# Fitting a nanobody to the DjlA N-terminal domain

An aspartate sits among leucines on the helical surface of this target, a negative charge in otherwise greasy surroundings. The target is a co-chaperone DjlA N-terminal domain-containing protein from Rhodobacterales, and the binder is a nanobody. Every structure here is computed, and every statement about binding comes from a prediction rather than a measurement.

Target sequence: MPFILGALALLGAAYFWYSRMRGAADMAGELMEAAGDVRAAARRFGYKLRRKEHPVDGVEEPVVAAAGIAEAFISLDDLPTRGQRTGILQGLQKAYRVDLNGAEEAAVLGRWLVGQCGAPDAAISRIVKKLHSLGGQGALQPLLTVLDTAAGAEGGSLGPRQQEALAEISRRFGV

Starting nanobody: QVQLQESGGGLVQPGGSLRLSCAASGTTDPLIMPGWYRQAPGKERELVASILVGGDADYAESVEGRFTISRDNVKNTLYLQMNSLKPEDTAMYYCRDRVTGSWGQGTQVTVSS

In silico complex, binder last:
């Protein structure tokens, strides 16, 4: 019995190390040139980008997609405030049950993804499509929690482009 | 066009209860980010309670524990159960969907000692 347990531990360690190395080898050149914090976030969330794919296509975790949508959302009408960025982190922790560090890393990768899409409205359109493909109908409620929290306290008015983005998101999810 | 109609307001003694309703028409789709707001004379309109389409609710500190927001997606109707009413709760109450920006006409709640 001790030799069987030791062998399983070695196989587990080898598989973990192999999976880690293989993930790094799958990164596209654009990601390899990204800042170290973006690359670390990509590794944490199992981000997989292949040559000739759009960077959004590499998203594997819904929390990363939600972070990207939220980062674009707060940029639609004006420059993001510190309160709105804090709201994204709080919303991600609540909706996806990640700790603060996980929320910060999702936001780092999310901002990088938005930059790869050009304008914030284009980013929302592309990333929402990806989020829907990852989580189906069930992905809507956590996303709305993040966006509501990011938009600020007391249910204040949304900007006109934010209203349009929420209408588009609703149509994507059939609501 | 989405149209919102509030009802259920009235005059009530302190400690009493009222239930407000907000019927949405002009759509069969559920409201996404609806909420109840209130405006007392001479004051700014404030959020009282909100509820996301999936059911997650938030409340202003001044009403938490006393008010309950709920929704019926089949009837496309938003509710506010108001218990333990205080004179400070006297206001015109409005429903609004944050996404569409639409406001209802309002329903008056008066809590008179």
């Amino acid at each position: 019995m001790p030799f069987i347990l030791g062998a399983l531990a070695l196989l587990g360690a080898a598989y973990f190390w192999y999976s880690r190395m293989r993930g790094a080898a799958d990164m596209a050149g654009e990601l390899m040139e990204a800042a170290g914090d973006v690359r670390a976030a990509a590794r944490r969330f199992g981000y997989k980008l292949r040559r000739k794919e759009h960077p959004v296509d590499g998203v594997e975790e819904p929390v990363v997609a939600a972070a990207g949508i939220a980062e674009a959302f707060i940029s639609l009408d004006d420059l993001p405030t510190r309160g709105q960025r804090t709201g994204i982190l709080q919303g991600l922790q609540k909706a996806y049950r990640v700790d603060l560090n996980g929320a910060e890393e999702a936001a780092v990768l999310g901002r990088w993804l938005v930059g790869q899409c050009g304008a914030p409205d284009a980013a929302i359109s592309r990333i929402v499509k990806k989020l829907h493909s990852l989580g189906g109908q069930g992905a809507l409620q956590p996303l709305l929690t993040v966006l509501d929290t990011a938009a600020g306290a007391e249910g204040g008015s949304l900007g006109p482009r934010q209203q349009e983005a929420l209408a588009e998101i609703s149509r994507r999810f059939g609501v | 066009q989405v149209q919102l109609q509030e009802s259920g307001g009235g005059l009530v003694q302190p400690g009493g209860s009222l239930r407000l309703s907000c019927a949405a028409s002009g759509t069969t789709d559920p409201l996404i980010m609806p909420g109840w707001y209130r405006q007392a004379p001479g004051k700014e309109r404030e959020l009282v309670a909100s509820i996301l389409v999936g059911g997650d609710a938030d409340y202003a500190e001044s009403v938490e524990g006393r008010f309950t927001i709920s929704r019926d997606n089949v009837k496309n109707t938003l509710y506010l159960q108001m218990n333990s009413l205080k004179p400070e709760d006297t206001a015109m109450y409005y429903c609004r969907d944050r996404v569409t920006g639409s406001w209802g006409q309002g329903t008056q709640v008066t809590v008179s000692s």

Numbering runs sequentially along each chain and follows no antibody scheme. The aspartate is the target's Asp148, with Leu144, Leu147, Leu158 and Leu166 nearby and the polar Lys94, Gln141 and Thr145 toward the binder's CDR2 loop. At the start, the binder's CDR1 lies against the leucines, CDR2 reaches Gln141 and Lys94, and Arg98 in CDR3 pairs with Asp148. All mutations are in the binder, and each variant is built from and compared with the best design so far.

## CDR1 and CDR2 around Asp148

Modeling suggests that, upon Asp58Trp, the binder loses much of its affinity for the target. Asp58, in CDR2, forms a salt bridge with the target's Lys94, though it also lies near the like charge of Asp148. With tryptophan there, the binder cannot be placed reliably. A bulky ring is probably a poor exchange for a small polar partner to the lysine. Asp58 stays.

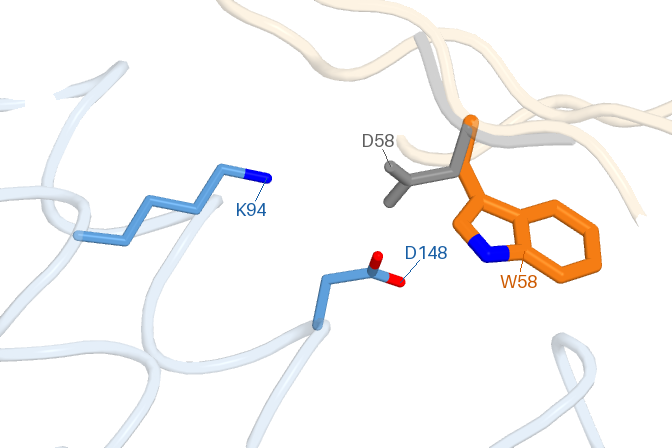
Asp58Trp laid onto the earlier pose near Lys94 and Asp148, with the old side chain gray, the new one orange and target residues blue. Dashes in these pictures mark polar contacts in a single prediction; only those that persist from model to model count as bonds in the text.

The predicted effect of Met33Phe + Leu52His on binding is positive. In CDR1, Phe33 keeps methionine's contacts with the target's Leu144, Asp148 and Leu166, but not Leu147. In CDR2, His52 rests on Leu144 and Thr145 as leucine does, and hydrogen bonds to Asp148, which leucine can only touch. The binder's Val99 also gains a backbone hydrogen bond with the target's Leu158. This variant cannot divide the credit between its mutations, and both carry forward.

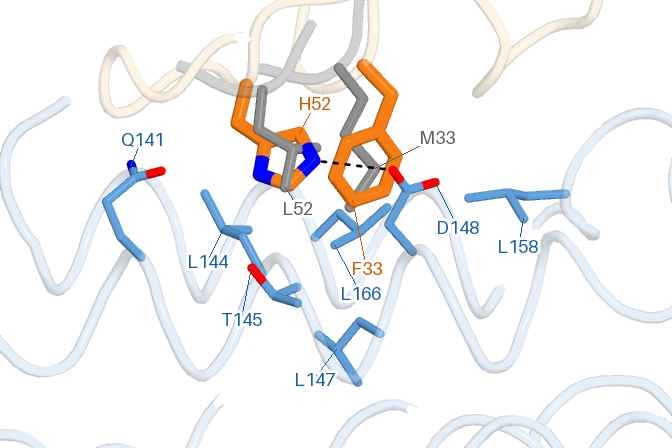
Met33Phe + Leu52His among the target's Leu144, Thr145, Asp148 and Leu166.

## CDR2 along the Gln141 helix

According to the prediction, Asp56Glu makes the binder better at holding the target. Asp56 lies against the target's Gln141 with a hydrogen bond involving backbone. Glutamate keeps the charge, adds a carbon of reach and also hydrogen bonds to Gln141, while the binder's His52 gains its own bond to that glutamine. The longer side chain may let the loop settle more comfortably. Glu56 is kept.

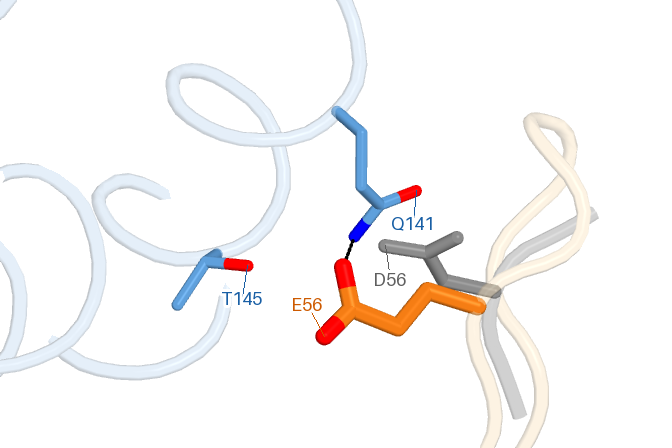
Asp56Glu beside the target's Gln141 and Thr145.

Gly54Met on the target: probable impairment. Gly54 only grazes the target's Gln141 and Leu144, whereas methionine presses against both and reaches Leu140. Meanwhile the binder's His52 trades its hydrogen bonds to the Gln141 and Asp148 side chains for bonds to Thr145 and the Gln141 backbone. In this setting, the extra packing may not repay the rearrangement. The best design so far retains glycine.

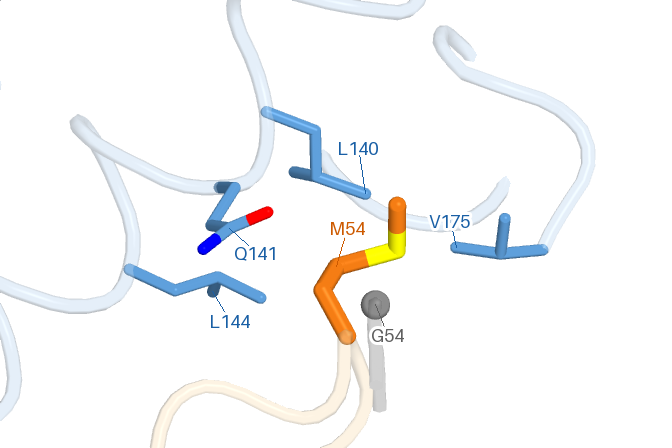
Gly54Met near the target's Leu140, Gln141 and Leu144.

Once Val53Leu is introduced, the modeled interaction between this binder and the target strengthens. Both side chains touch the target's Val175, a natural partner for a hydrophobic group. The visible changes lie elsewhere: the binder's Phe33 now reaches Leu147 and Leu158, and His52 hydrogen bonds to Thr145 in place of Gln141 and Asp148. Leucine may work by seating its neighbors better, and it joins the best design so far.

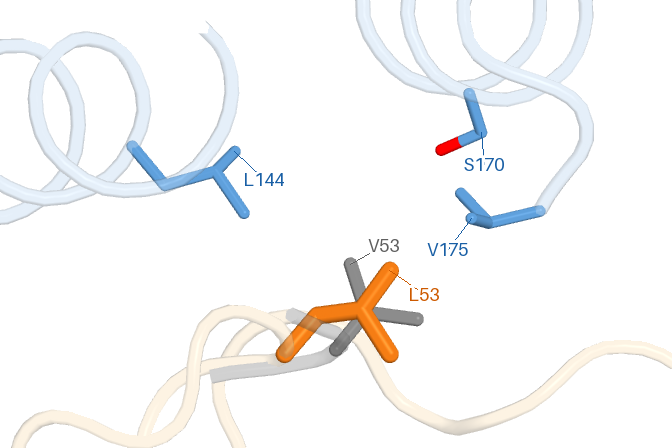
Val53Leu with the target's Leu144, Ser170 and Val175.

Modeling suggests that, upon His52Leu + Gly54Leu + Glu56Thr, the binder's affinity falls steeply. Leu52 covers the same helix but cannot make histidine's hydrogen bond to the target's Thr145. Leu54 adds packing and a backbone hydrogen bond at Gln141. Thr56 still bonds to Gln141 but lacks the salt bridge that Glu56 now makes with Lys94. The lost polar contacts are plausible causes, though none is isolated. The variant is set aside.

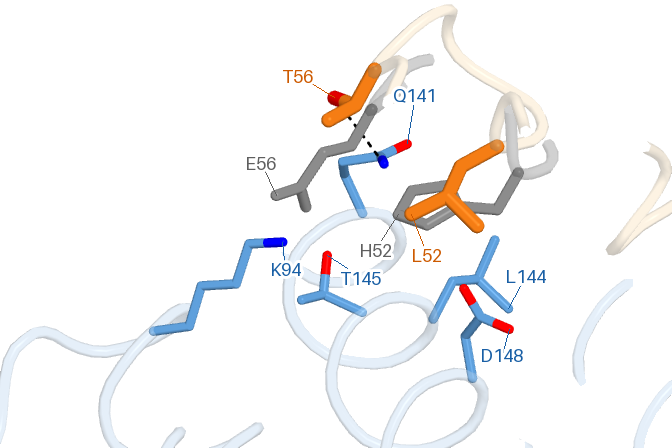
His52Leu and Glu56Thr with the target's Lys94, Gln141, Thr145 and Asp148.

The computed effect of Gly54Val on binding is strongly negative. Valine turns glycine's light touch into packing against the target's Leu140 and Gln141, but the binder's His52 comes off Gln141 and Glu56 loses its salt bridge to Lys94. A side chain that branches next to the backbone may distort a loop that glycine leaves free to bend. Valine is not adopted.

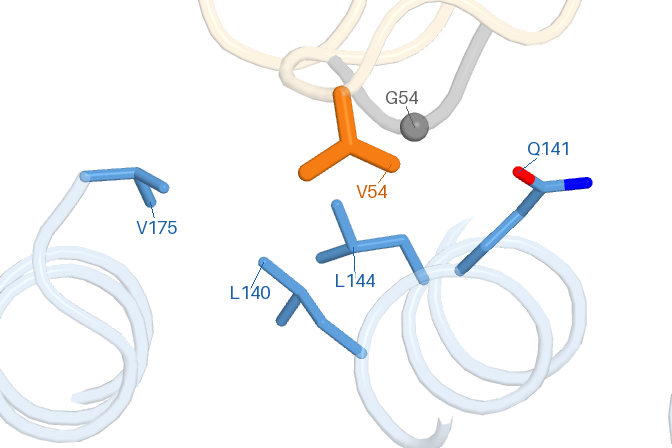
Gly54Val facing the target's Leu140, Gln141 and Leu144.

According to the prediction, His52Leu makes the binder much worse at holding the target. Leucine keeps the contacts with the target's Leu144 and Thr145 and touches Asp148, but gives up the packing on Gln141 and the hydrogen bond to Thr145. A new backbone bond from the binder's Gly54 to Gln141 does not compensate. Because this mutation stands alone, it points to a need for a side chain that can both pack and hydrogen bond. His52 stays.

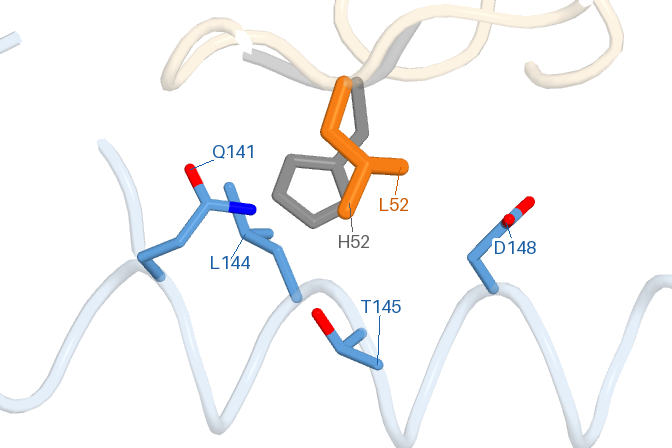
His52Leu against the target's Gln141, Leu144, Thr145 and Asp148.

His52Leu + Leu53Ile + Gly54Leu on the target: probable severe impairment. Leu52 again packs without bonding to the target's Thr145, Ile53 only brushes the Val175 that leucine rests on, and Leu54 adds contact with Gln141. Since His52Leu alone is predicted to be very costly, this says little about the other mutations. None is kept.

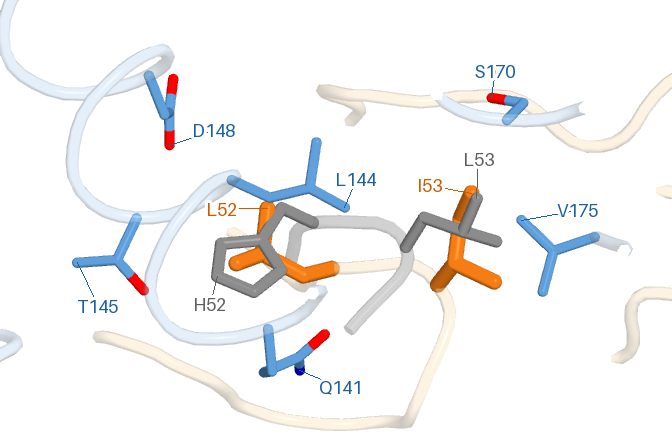
His52Leu and Leu53Ile near the target's Leu144, Thr145 and Val175.

## CDR3 and the polar rim

Once Arg98Phe is introduced, the predicted interaction weakens drastically. The binder's Arg98 forms a salt bridge with the target's Asp148, hydrogen bonds to that residue's backbone and pairs backbone to backbone with Leu158. Phenylalanine might seem suited to the nearby leucines, but it offers the aspartate no countercharge, and no dependable pose emerges. Arginine remains.

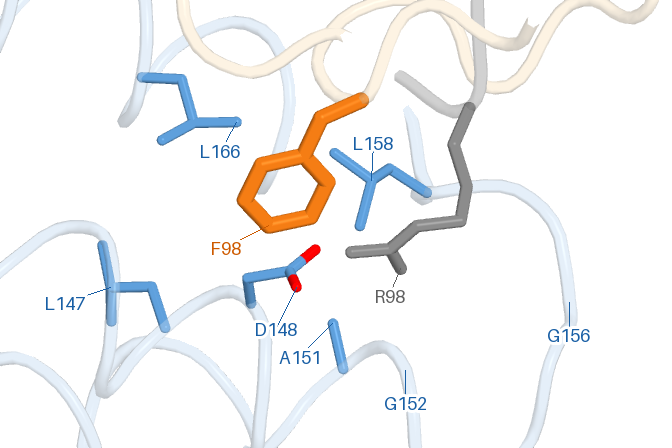
Arg98Phe near the target's Leu147, Asp148 and Leu158.

Modeling suggests that, upon Gly54His + Glu56Leu + Arg96Thr, the binder loses a great deal of affinity. Histidine adds bulk where glycine skims the target. Leucine cannot reproduce Glu56's bonds to the target's Lys94 and Gln141, and threonine is probably too short for Arg96's hydrogen bond to the backbone of the target's Gly155. The complex is too uncertain to show which matters most, and all are discarded.

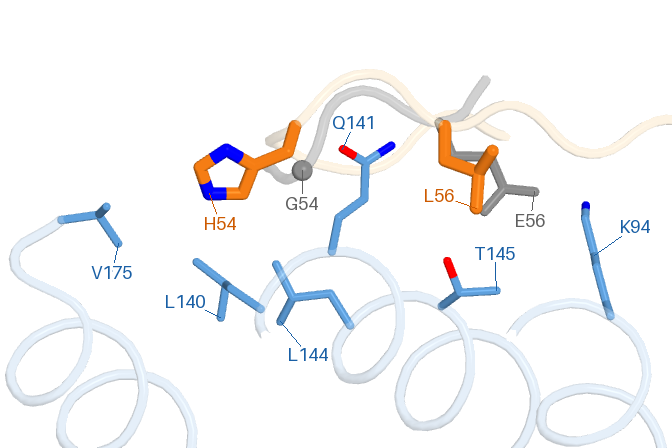
Glu56Leu and Gly54His near the target's Lys94, Leu140 and Gln141.

The expected effect of Arg98Pro on binding is sharply negative. Proline removes the charge that pairs with the target's Asp148, and it also restricts the backbone where CDR3 bonds to Leu158. The model finds no convincing arrangement. Phenylalanine and proline differ greatly in shape, so the missing arginine chemistry is the simplest shared explanation. Arg98 stays.

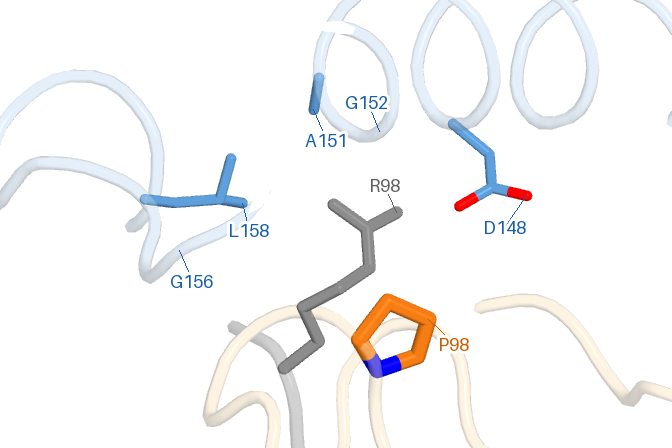
Arg98Pro beside the target's Asp148, Gly152 and Leu158.

## The leucine patch and its borders

According to the prediction, Phe33His + Glu56Leu leaves the binder far less able to hold the target. Phe33 lies against the target's Leu144, Leu147, Asp148, Leu158 and Leu166, while Glu56 engages Lys94 and Gln141. The variant puts a polar ring in the greasy patch and a greasy side chain among polar partners. Either mismatch could explain why no trustworthy pose is found, and neither mutation is kept.

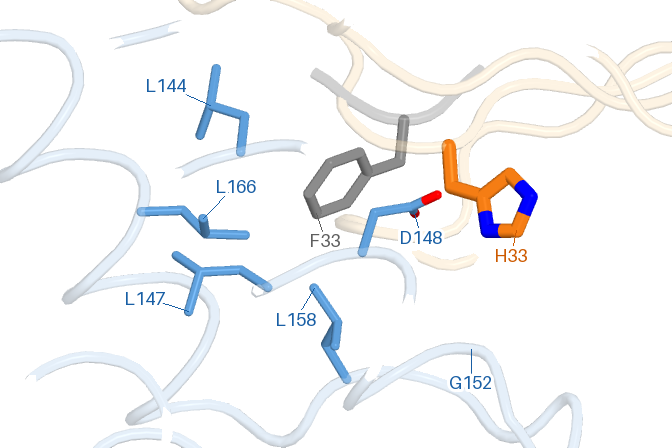
Phe33His among the target's Leu144, Leu147, Leu158 and Leu166.

Pro34Leu + Gly54Met + Asp58Ser on the target: probable improvement. Position 34, in CDR1, has no consistent target contact with either side chain. Met54 packs against the target's Leu140 and Gln141. Ser58 replaces the salt bridge to Lys94 with a hydrogen bond and removes a negative charge near Asp148. The binder's Ala57 gains a backbone bond to Lys94 and Ile32 regains Leu144, while Arg98 loses its bonds to the target backbone but keeps its salt bridge.

Gly54Met alone is predicted to hurt an earlier design, so its companions, or the intervening Val53Leu, may offset or alter its effect. No single mutation can take the credit, and together they become the best design so far.

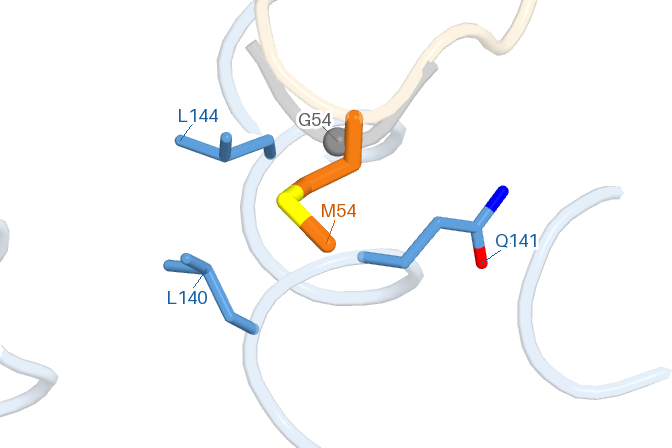
Gly54Met alongside the target's Leu140, Gln141 and Leu144.

Once Ile32Thr + Arg98Ser + Val99Arg is introduced, the computed interaction becomes far weaker, and the binder's placement is uncertain. Threonine brings a hydroxyl to where Ile32 meets the target's Leu144 and Leu166. Serine cannot supply Arg98's salt bridge to Asp148. Arginine puts a long, charged side chain where Val99 nestles against Leu158, Gln163 and Leu166. Moving the arginine one place along does not rescue this combination, which is dropped.

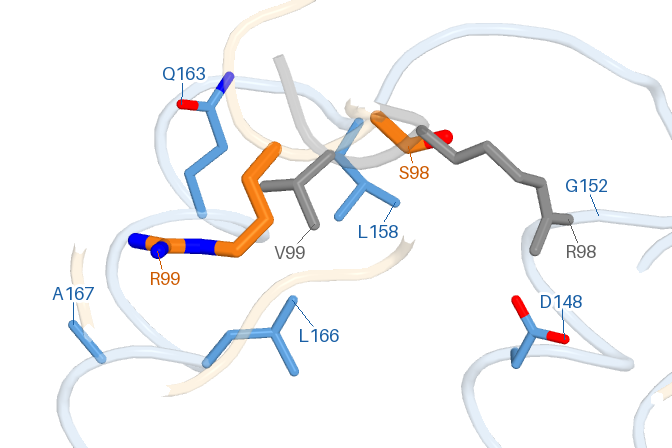
Val99Arg and Arg98Ser near the target's Asp148, Leu158, Gln163 and Leu166.

Modeling suggests that, upon Phe33Val + His52Asp + Thr100Val, the binder gives up much of its affinity. Valine offers the leucine patch less surface than Phe33. Aspartate replaces His52's ring, bonded to the target's Thr145 and nearby backbone, with a negative charge close to Asp148. Thr100, in CDR3, only skims the target's Ser157 and Gln163. Lost packing and repulsion are reasonable suspects, but there is no reliable pose to check. The best design so far stands.

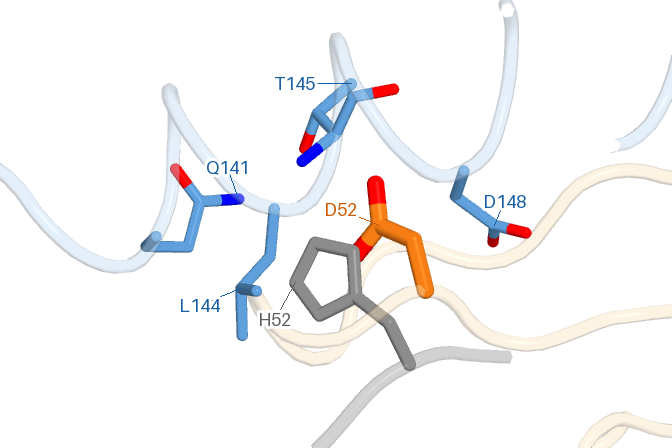
His52Asp laid onto the earlier pose beside the target's Gln141, Thr145 and Asp148.

The predicted effect of Glu56Tyr + Arg96Thr + Gly101Leu on binding is heavily negative. Tyrosine cannot replace Glu56's salt bridge to the target's Lys94, threonine probably falls short of Arg96's partner Gly155, and leucine adds bulk where Gly101 passes lightly by Ser157. No credible complex results, so the blame cannot be assigned. None carries forward.

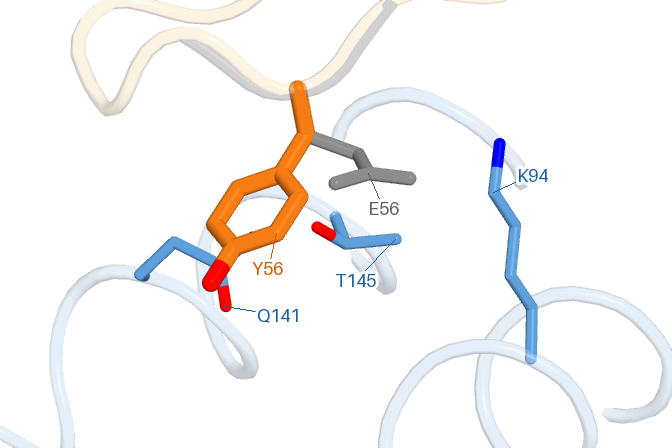
Glu56Tyr laid onto the earlier pose near the target's Lys94, Gln141 and Thr145.

According to the prediction, Phe33Met makes the binder worse at holding the target. Methionine still reaches the target's Leu147, Asp148 and Leu166 but misses Leu144 and Leu158. The binder's Ile32 also slips off Leu144, while Glu56 gains contact with Thr145. The broad ring appears to fill this patch better than a flexible chain, so Phe33 stays.

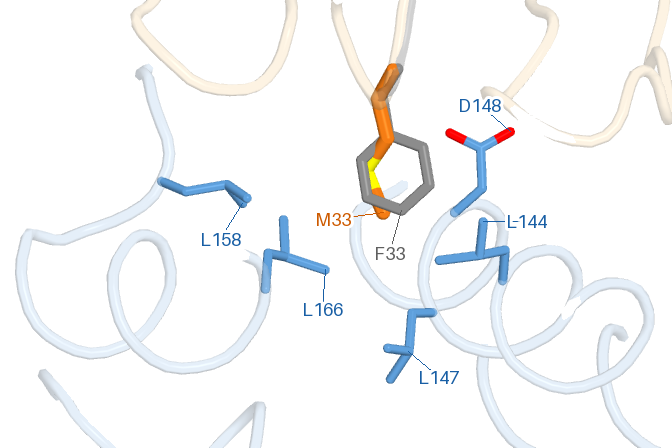
Phe33Met within the patch formed by the target's Leu144, Leu147, Asp148, Leu158 and Leu166.

## The whole interface

The best design overall carries Met33Phe + Pro34Leu + Leu52His + Val53Leu + Gly54Met + Asp56Glu + Asp58Ser. It is predicted to bind far better than the starting nanobody, and its interface is modeled with confidence.

Final nanobody: QVQLQESGGGLVQPGGSLRLSCAASGTTDPLIFLGWYRQAPGKERELVASIHLMGEASYAESVEGRFTISRDNVKNTLYLQMNSLKPEDTAMYYCRDRVTGSWGQGTQVTVSS

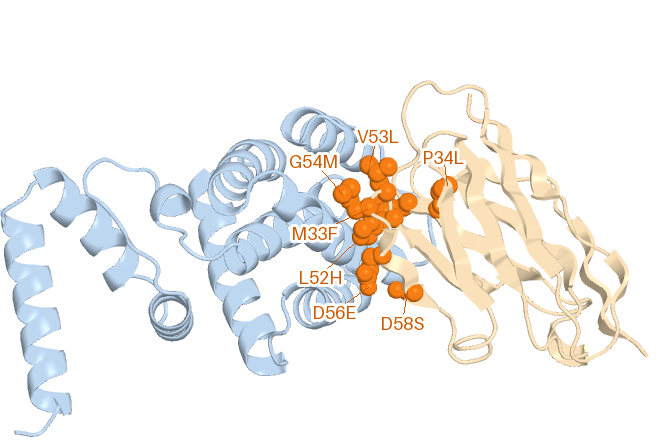
The final complex, with the target pale blue, the binder pale orange and side chains that differ from the start as orange spheres.

The predictions favor a binder that covers the target's leucines while answering the polar groups around them. Phe33 supplies a broad hydrophobic ring, supported by Ile32 and Val99, and Leu53 suits the target's Val175. Arg98 gives Asp148 its countercharge, and His52 both packs on the helix and hydrogen bonds at Thr145.

At the rim, the models favor a long acidic side chain at binder position 56, reaching the target's Lys94 and Gln141. A small polar residue suits position 58. Arg96 bonds to the target's Gly155 backbone, though its contribution is never tested alone. Position 54 depends on context, with methionine favored only as part of a combination.

The predictions argue against replacing Arg98, putting leucine at 52, returning to methionine at 33, or placing valine at 54 or tryptophan at 58. Added hydrophobic contact does not appear to pay on this target when it costs a well-placed hydrogen bond or salt bridge.